# Side-chain changes in a minibinder against a Flavobacteriales SRPBCC family protein

A proline set within a helix, directly after a lysine, was the most distinctive residue of the binding site on this SRPBCC family protein from Flavobacteriales. Around it lay a largely nonpolar surface of methionines, leucines, isoleucines and phenylalanines.

Target sequence: MEIKSPIAQVGCTSEVLFDFVSNLENLESLLPSDQVQSFQLDGDVCQFKVAGGFDVVIKKTSEERPEFIQFSSQQGTPIRFGLTVKMESLDNGSNVQVVCDADLNPFMKMMAEKPLQKIFDGMVEKIVGRFPLG

Starting binder sequence: SPSEEELRRMRKLAYVAAFFTSLLAGLAEDEEEFRRVEEDIREFRKLMPPYLQEAILEAMREARARAEAQ

Modelled complex:
Amino acid sequence: MEIKSPIAQVGCTSEVLFDFVSNLENLESLLPSDQVQSFQLDGDVCQFKVAGGFDVVIKKTSEERPEFIQFSSQQGTPIRFGLTVKMESLDNGSNVQVVCDADLNPFMKMMAEKPLQKIFDGMVEKIVGRFPLG
Amino acid sequence: SPSEEELRRMRKLAYVAAFFTSLLAGLAEDEEEFRRVEEDIREFRKLMPPYLQEAILEAMREARARAEAQ
């Protein structure tokens, strides 16, 4: 199952955007703050708890500055998924999009689409808020 | 009767169903949206296997309790 955020334009270069997202200390600020607790960072791995006491563990697995950063879910997370933050340089600013690929059966897909879409749309909204145009 | 493998798969599906139900309910922005989410979940729950129905109902109770504590 693939879920994509909107493509959004931000007011910084793709290099600045990449360096912000690539630093996992900043990842917490891109998550819904009322849903995330106990955010912990260890190298390229971050771990946090979400609503209902579920653990989420993700690792930065690949990156190519300034074009993309890839994360993969680790053991202890309820579902297996990959997350790619894509960035594209523009004459004025850059574009960003978040793409999620989740390994879900048909029943799980029915339940997953809305919450995952809200999360990834929200991540892009927070990035735009951090680097506004103008 | 289901095999051990089928039971493990069913438990995982129930766990994942509870996860997404809790996540969706927790992402509701206000009480009106939360009530709409609850109604949708109750309707879709009726179409699910029994083990998913129980997991979904439990996740809804926990999401409601969490929302009231905040």
């Amino acid at each position: 199952m693939e879920i994509k955020s909107p493509i959004a334009q931000v007011g910084c270069t793709s290099e600045v955007l990449f360096d912000f997202v690539s630093n996992l200390e900043n990842l917490e600020s891109l998550l819904p703050s009322d849903q995330v607790q106990s955010f912990q960072l260890d190298g390229d791995v971050c771990q946090f708890k979400v609503a209902g006491g579920f653990d989420v563990v993700i690792k930065k697995t690949s990156e190519e500055r300034p074009e993309f950063i890839q994360f993969s879910s680790q053991q202890g997370t309820p579902i297996r998924f990959g997350l790619t933050v894509k960035m594209e340089s523009l004459d004025n600013g850059s574009n960003v999009q978040v793409v999620c690929d989740a390994d879900l059966n048909p029943f799980m897909k029915m339940m997953a689409e809305k919450p995952l879409q809200k999360i990834f749309d929200g991540m892009v909204e927070k990035i735009v808020g951090r680097f506004p145009l103008g | 009767s289901p095999s051990e493998e089928e039971l493990r798969r069913m438990r995982k599906l129930a766990y994942v169903a509870a996860f997404f139900t809790s996540l969706l309910a927790g992402l509701a922005e206000d009480e009106e949206e939360f009530r709409r989410v609850e109604e949708d979940i109750r309707e879709f729950r009726k179409l699910m296997p029994p083990y998913l129905q129980e997991a979904i109902l439990e996740a809804m109770r926990e999401a409601r309790a969490r929302a009231e504590a905040q």

All structures and effects on binding described here came from computational prediction, and none was measured in the laboratory.

The starting design was a 70-residue minibinder with three helices. Helix 1 supplied most of the interface, running from target F54, P78 and I79 across to P115 and I119. In helix 2, binder E33 and D40 formed salt bridges with target K118 and K114, respectively. Each mutant was made from the baseline, meaning the best design up to that point, and compared with it. All mutations were in the binder.

## 1. L27Y

With L27Y, the binder ranked far worse than the starting design, which remained the baseline. Binder L27, in helix 1, had nestled among target P32, P115, K118 and I119, while its backbone hydrogen-bonded to K118. The tyrosine mutant could not be placed reliably on the target, so its contacts were unknown. A long, rigid ring with a polar tip probably fitted poorly in a space that suited leucine.

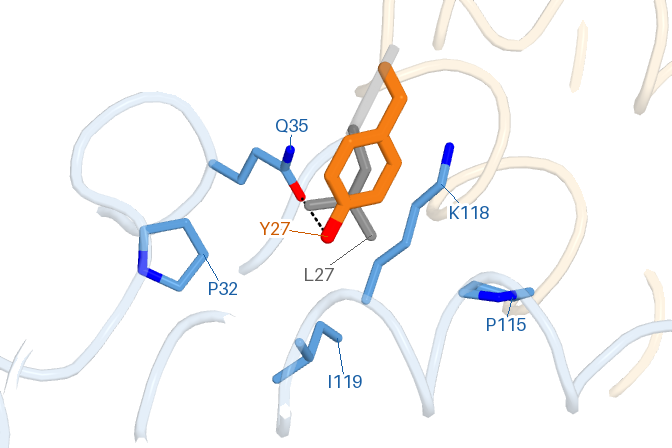
L27Y, with the old side chain in gray, the new one in orange, and target P32, Q35, P115, K118 and I119 in blue. In every panel, a dashed line is a polar contact in that particular model; the text goes by what most predictions agree on, which may be fewer bonds.

## 2. F20N

F20N made predicted binding far weaker and was dropped. From helix 1, binder F20 had reached into a hydrophobic patch formed by target I79, L104, M111, A112 and L116. No dependable binding arrangement emerged with asparagine. The small amide presumably left much of that space empty and found few partners for its polar groups.

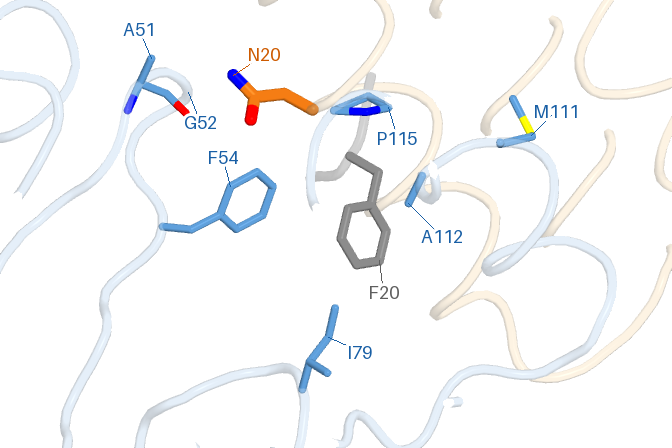
F20N, shown with target residues including I79, M111, A112 and P115.

## 3. A18K

The A18K mutant ranked far better and became the baseline. At this helix 1 position, alanine and lysine alike only grazed target F54. The new contacts appeared elsewhere, with binder L47 settling against target M110 and binder P49 against target F107. The lysine's own contacts did not explain so large a gain, although an indirect effect on how the binder sat was possible.

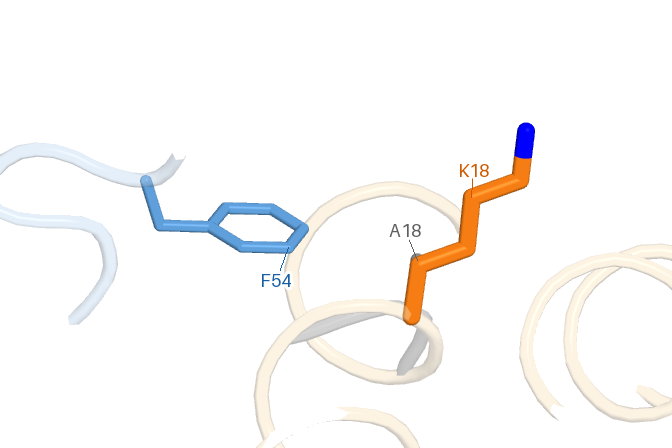
A18K beside target F54.

## 4. V16W

V16W was predicted to be harmful, and valine stayed in the baseline. Binder V16, in helix 1, had rested against target I79 and M108. Tryptophan kept those contacts, reached target L104 and hydrogen-bonded to the backbone of target P78, but binder L47 lost touch with target M110. The bulky indole may have made its local gains at the expense of the fit elsewhere.

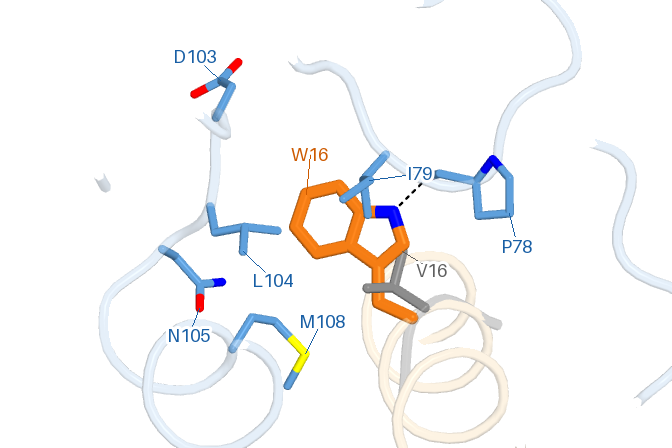
V16W near target P78, I79, L104 and M108.

## 5. A28K

Predicted binding was far weaker with A28K, which was not kept. Binder A28 sat in the loop after helix 1 and only brushed target K118. With lysine there, the binder's position on the target became uncertain. Repulsion from K118 or a disturbed loop could have been responsible, but there was no trustworthy structure to distinguish them.

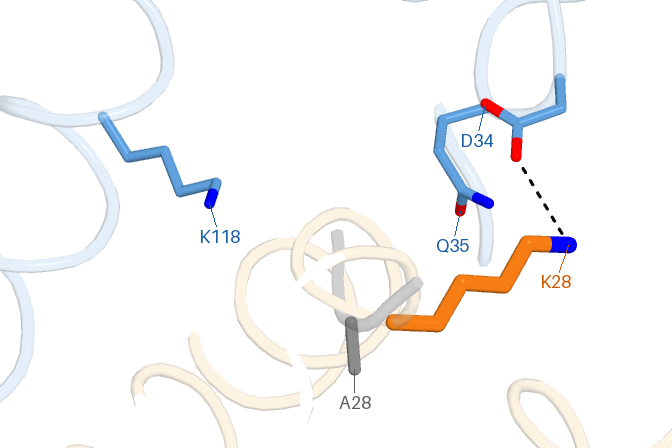
A28K with target D34, Q35 and K118.

## 6. L24W

L24W was predicted to stabilize the complex and joined A18K in the baseline. Both leucine and tryptophan at this helix 1 position lay against target K114 and P115. Since the partners were unchanged, the gain may have come from covering them better: a flat indole offers a broad face to a proline ring and to the hydrocarbon stem of a lysine.

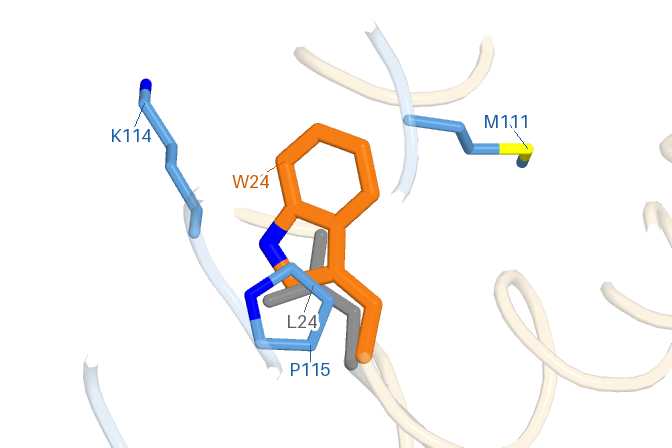
L24W alongside target M111, K114 and P115.

## 7. I56L

The I56L mutant ranked about level with the baseline, so isoleucine was retained. This helix 3 residue touched target M111 before and after the mutation. Isoleucine and leucine have the same size and differ in branching, a difference that a flexible methionine could probably accommodate.

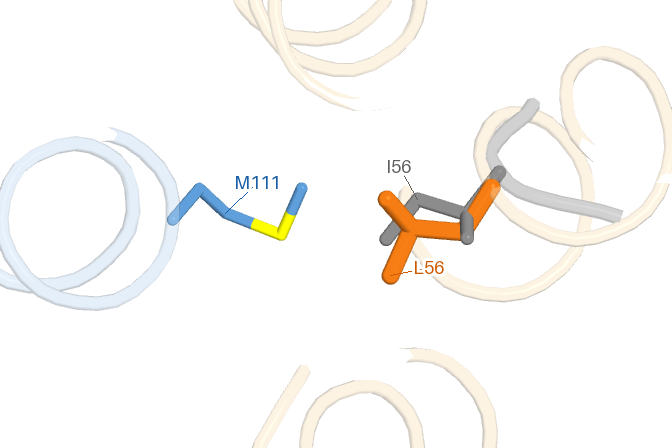
I56L next to target M111.

## 8. F19I

F19I weakened predicted binding and was set aside. Binder F19, in helix 1, had spanned target V50 and F54 in the strands and P78 and I79 in a loop. Isoleucine reached only F54. Binder L23 also lost its contact with target P115, and the salt bridge from binder D40 to target K114 disappeared. The shorter, branched side chain seemed unable to bridge the strands and the loop.

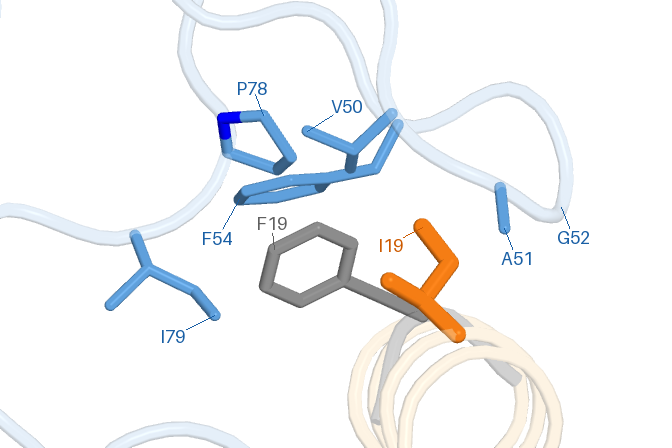
F19I among target V50, F54, P78 and I79.

## 9. L13E

L13E was predicted to be harmless, but it brought no gain and was not carried forward. In the baseline, L13 of binder helix 1 made only glancing contact with target N105 and M108. Glutamate replaced this with a hydrogen bond to N105. The position appeared to lie at the rim of the interface, where a charge can stay hydrated and a hydrogen bond adds little because water competes for it.

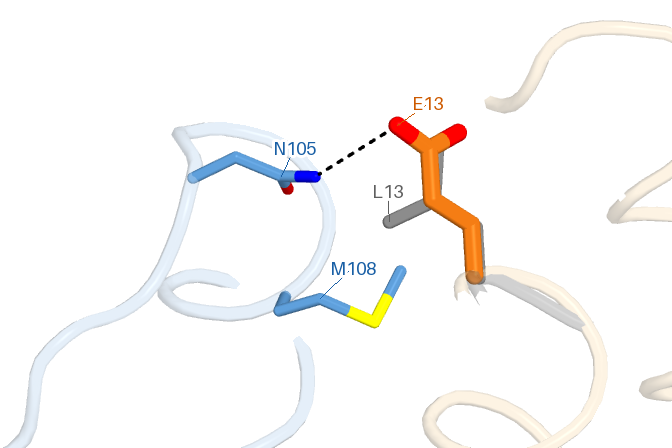
L13E with target N105 and M108.

## 10. F19P

F19P ranked far worse, leaving the baseline unchanged. Proline touched target F54 but gave up the phenylalanine's contacts with V50, P78 and I79. Although binder L23 gained a contact with target Q35, binder A17 parted from target M108, binder F20 parted from target L104, and the backbone of binder L27 lost its hydrogen bond to target K118. Proline cannot donate a backbone hydrogen bond, so it probably distorted helix 1 as well as leaving the patch unfilled.

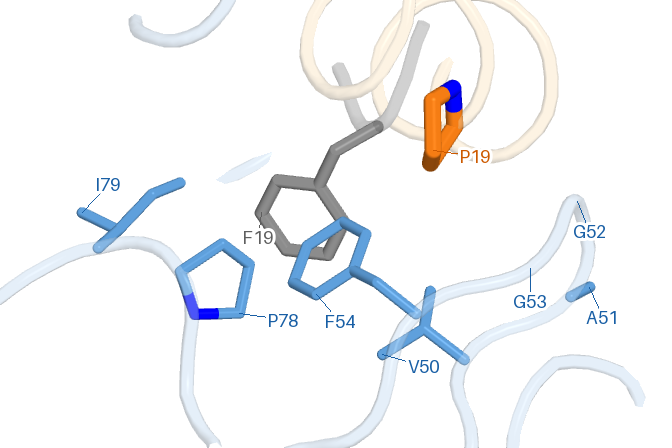
F19P, drawn with target residues including V50, F54, P78 and I79.

## 11. F19Y

F19Y was predicted to destabilize the complex greatly and was rejected. Tyrosine lay against target G53 and F54, no longer meeting V50, P78 or I79 as phenylalanine had. Binder L13 picked up target M108, but binder F20 lost target L104, and binder D40 lost its salt bridge to target K114. The added hydroxyl was probably hard to accommodate in this nonpolar patch, pushing the ring into another position.

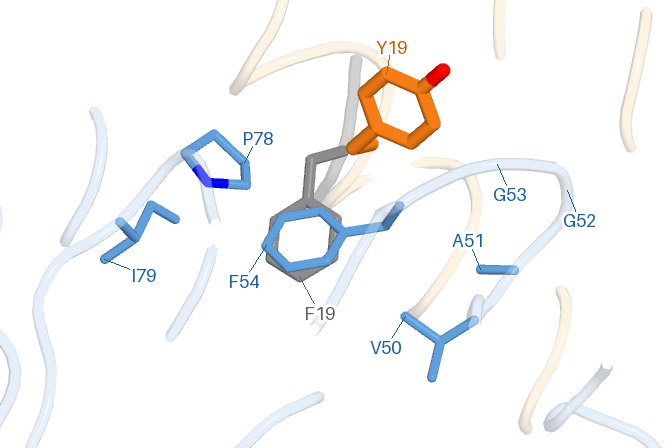
F19Y near target V50, G53, F54, P78 and I79.

## 12. R66P

The R66P mutant ranked worse, and arginine was kept. Binder R66, late in helix 3, had only skimmed target A51, and proline made no consistent contact with the target. Losing so marginal a contact hardly explained the result. Disruption of the binder's helix by proline was a more plausible cause.

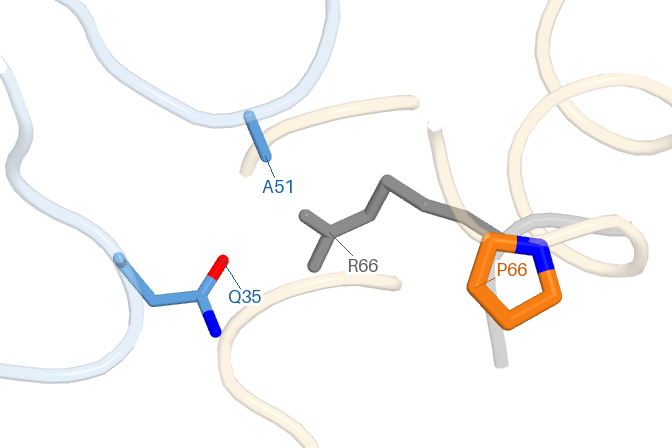
R66P with target Q35 and A51.

## 13. L27D

L27D was predicted to be very harmful and was discarded. Leucine had filled the space bounded by target P32, P115, K118 and I119, whereas the aspartate mutant had no well-defined placement. Aspartate might in principle have paired with K118, but it is short and costly to bury. Together with L27Y, this suggested that the site favored a medium-sized aliphatic side chain.

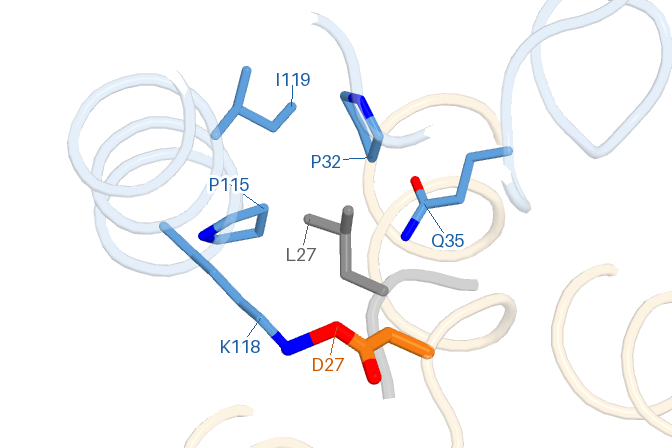
L27D among target P32, Q35, P115, K118 and I119.

## 14. F19M

Predicted binding was about the same with F19M, so the baseline kept phenylalanine. Methionine preserved the contacts with target V50, F54 and P78, though not I79. Binder V16, K18 and S22 gained contacts with target P78, F54 and A51, respectively, while binder L23 lost target P115. Compared with isoleucine, proline and tyrosine, this result suggested that nonpolar reach mattered more at position 19 than an aromatic ring did.

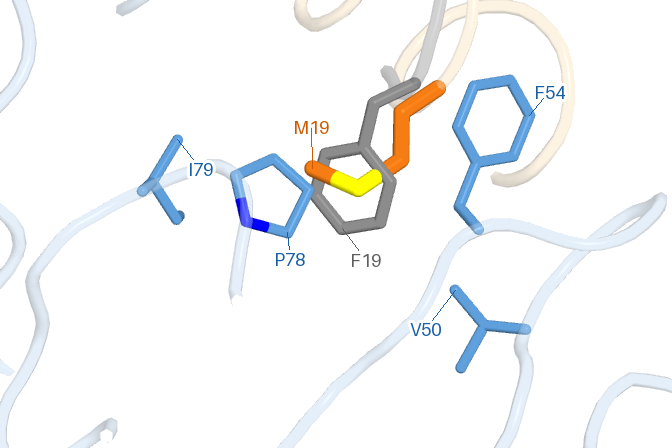
F19M with target V50, F54, P78 and I79.

## 15. V16E

V16E left the ranking essentially unchanged and was not adopted. Like valine, glutamate leaned on target I79 and M108, although binder F19 lost contact with target V50. Its methylene groups may have stood in for valine while the carboxylate stayed exposed to water. Position 16 thus appeared to tolerate a negative charge better than the bulk of tryptophan.

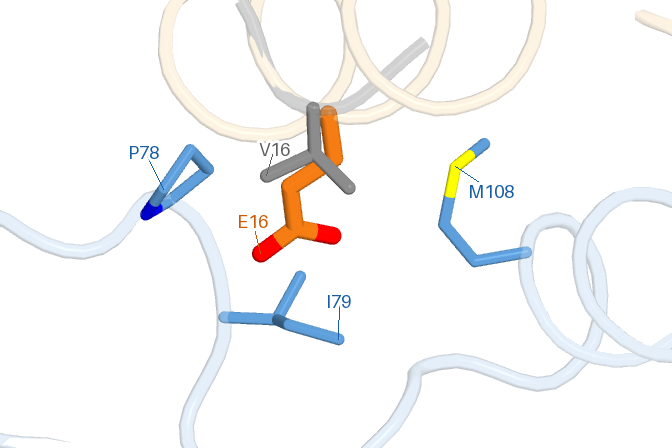
V16E beside target P78, I79 and M108.

## 16. L23E

With L23E, predicted binding was far weaker, and the baseline stood. Binder L23, in helix 1, had lain against target P115 and I119. Glutamate kept P115 and hydrogen-bonded to target Q35, but it lost I119 and the whole binder shifted. Binder F19 left target P78 and I79, binder Y15 moved from target P78 to G52 and G53, and binder L13 met P78 instead. The carboxylate was probably too costly to bury where leucine had been.

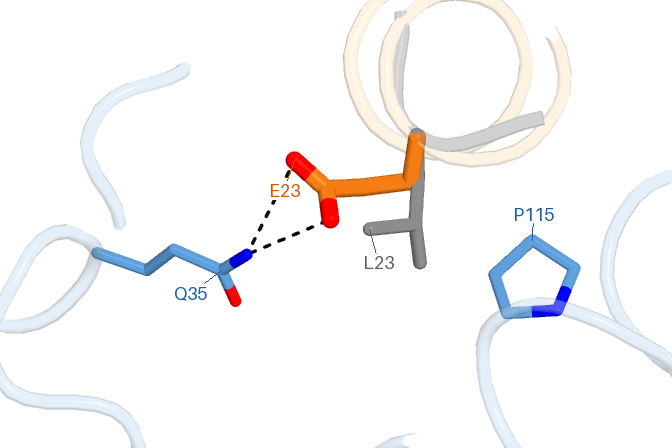
L23E with target Q35 and P115, the old binder superimposed on the new pose.

## 17. F44K

F44K was predicted to be helpful and was added to the baseline. Binder F44, in helix 2, had contacted target M110 and M111. Lysine stayed against M110 and hydrogen-bonded to its backbone, while binder S22 and L23 gained contacts with target F54 and V50, respectively. A hydrocarbon stem with a polar tip seemed to suit this spot, enough to outweigh the nearby positive charge of target K114.

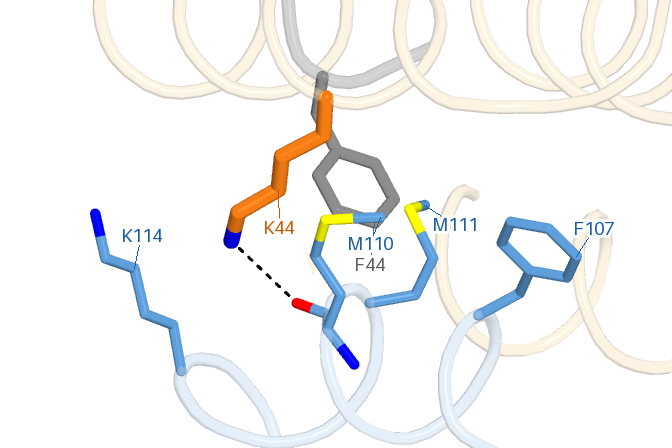
F44K near target F107, M110, M111 and K114.

## 18. L47W

The L47W mutant ranked about the same as the baseline and was not taken up. Leucine and tryptophan at this helix 2 position both rested on target M110. The larger ring found no new partner, so its extra surface probably went unused.

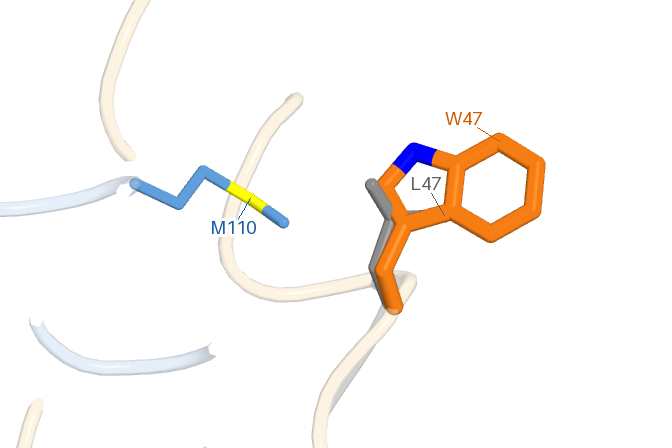
L47W next to target M110.

## The best design

The best design was A18K/L24W/F44K, which ranked far better than the start and had a confidently predicted interface.

Final binder sequence: SPSEEELRRMRKLAYVAKFFTSLWAGLAEDEEEFRRVEEDIREKRKLMPPYLQEAILEAMREARARAEAQ

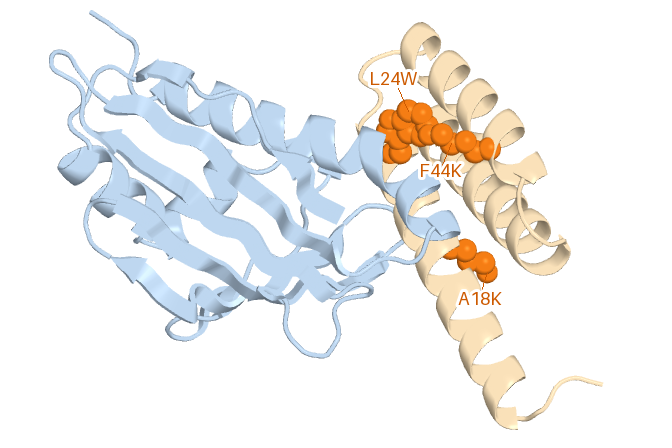
The whole final complex, with the target in pale blue, the binder in pale orange and the side chains of A18K/L24W/F44K as orange spheres.

## What this target wanted from a binder

The predictions favored a nonpolar face on binder helix 1, carried by F19, F20, L23 and L27. Position 19 called for a long hydrophobic side chain, phenylalanine or methionine, linking target V50 and F54 to P78. Phenylalanine at 20 filled the patch around target L104 and L116, and leucines at 23 and 27 covered target P115 and I119. Tryptophan was preferred to leucine at 24, over target K114 and P115.

Around this core, the predictions favored lysine at binder position 44, which reached the backbone of target M110, and at 18, for reasons the contacts left unclear. The best design also kept binder E33 and D40 paired with target K118 and K114, though neither was varied. Binder positions 13, 16, 47 and 56 each accepted a substitution without benefit.

The predictions disfavored polar or charged groups in the core, even a tyrosine hydroxyl, along with short side chains at 19, tryptophan at 16, lysine at 28 and proline within the helices. A new hydrogen bond was not enough to improve predicted binding, and it was a poor trade when it came with the loss of the central hydrophobic contacts.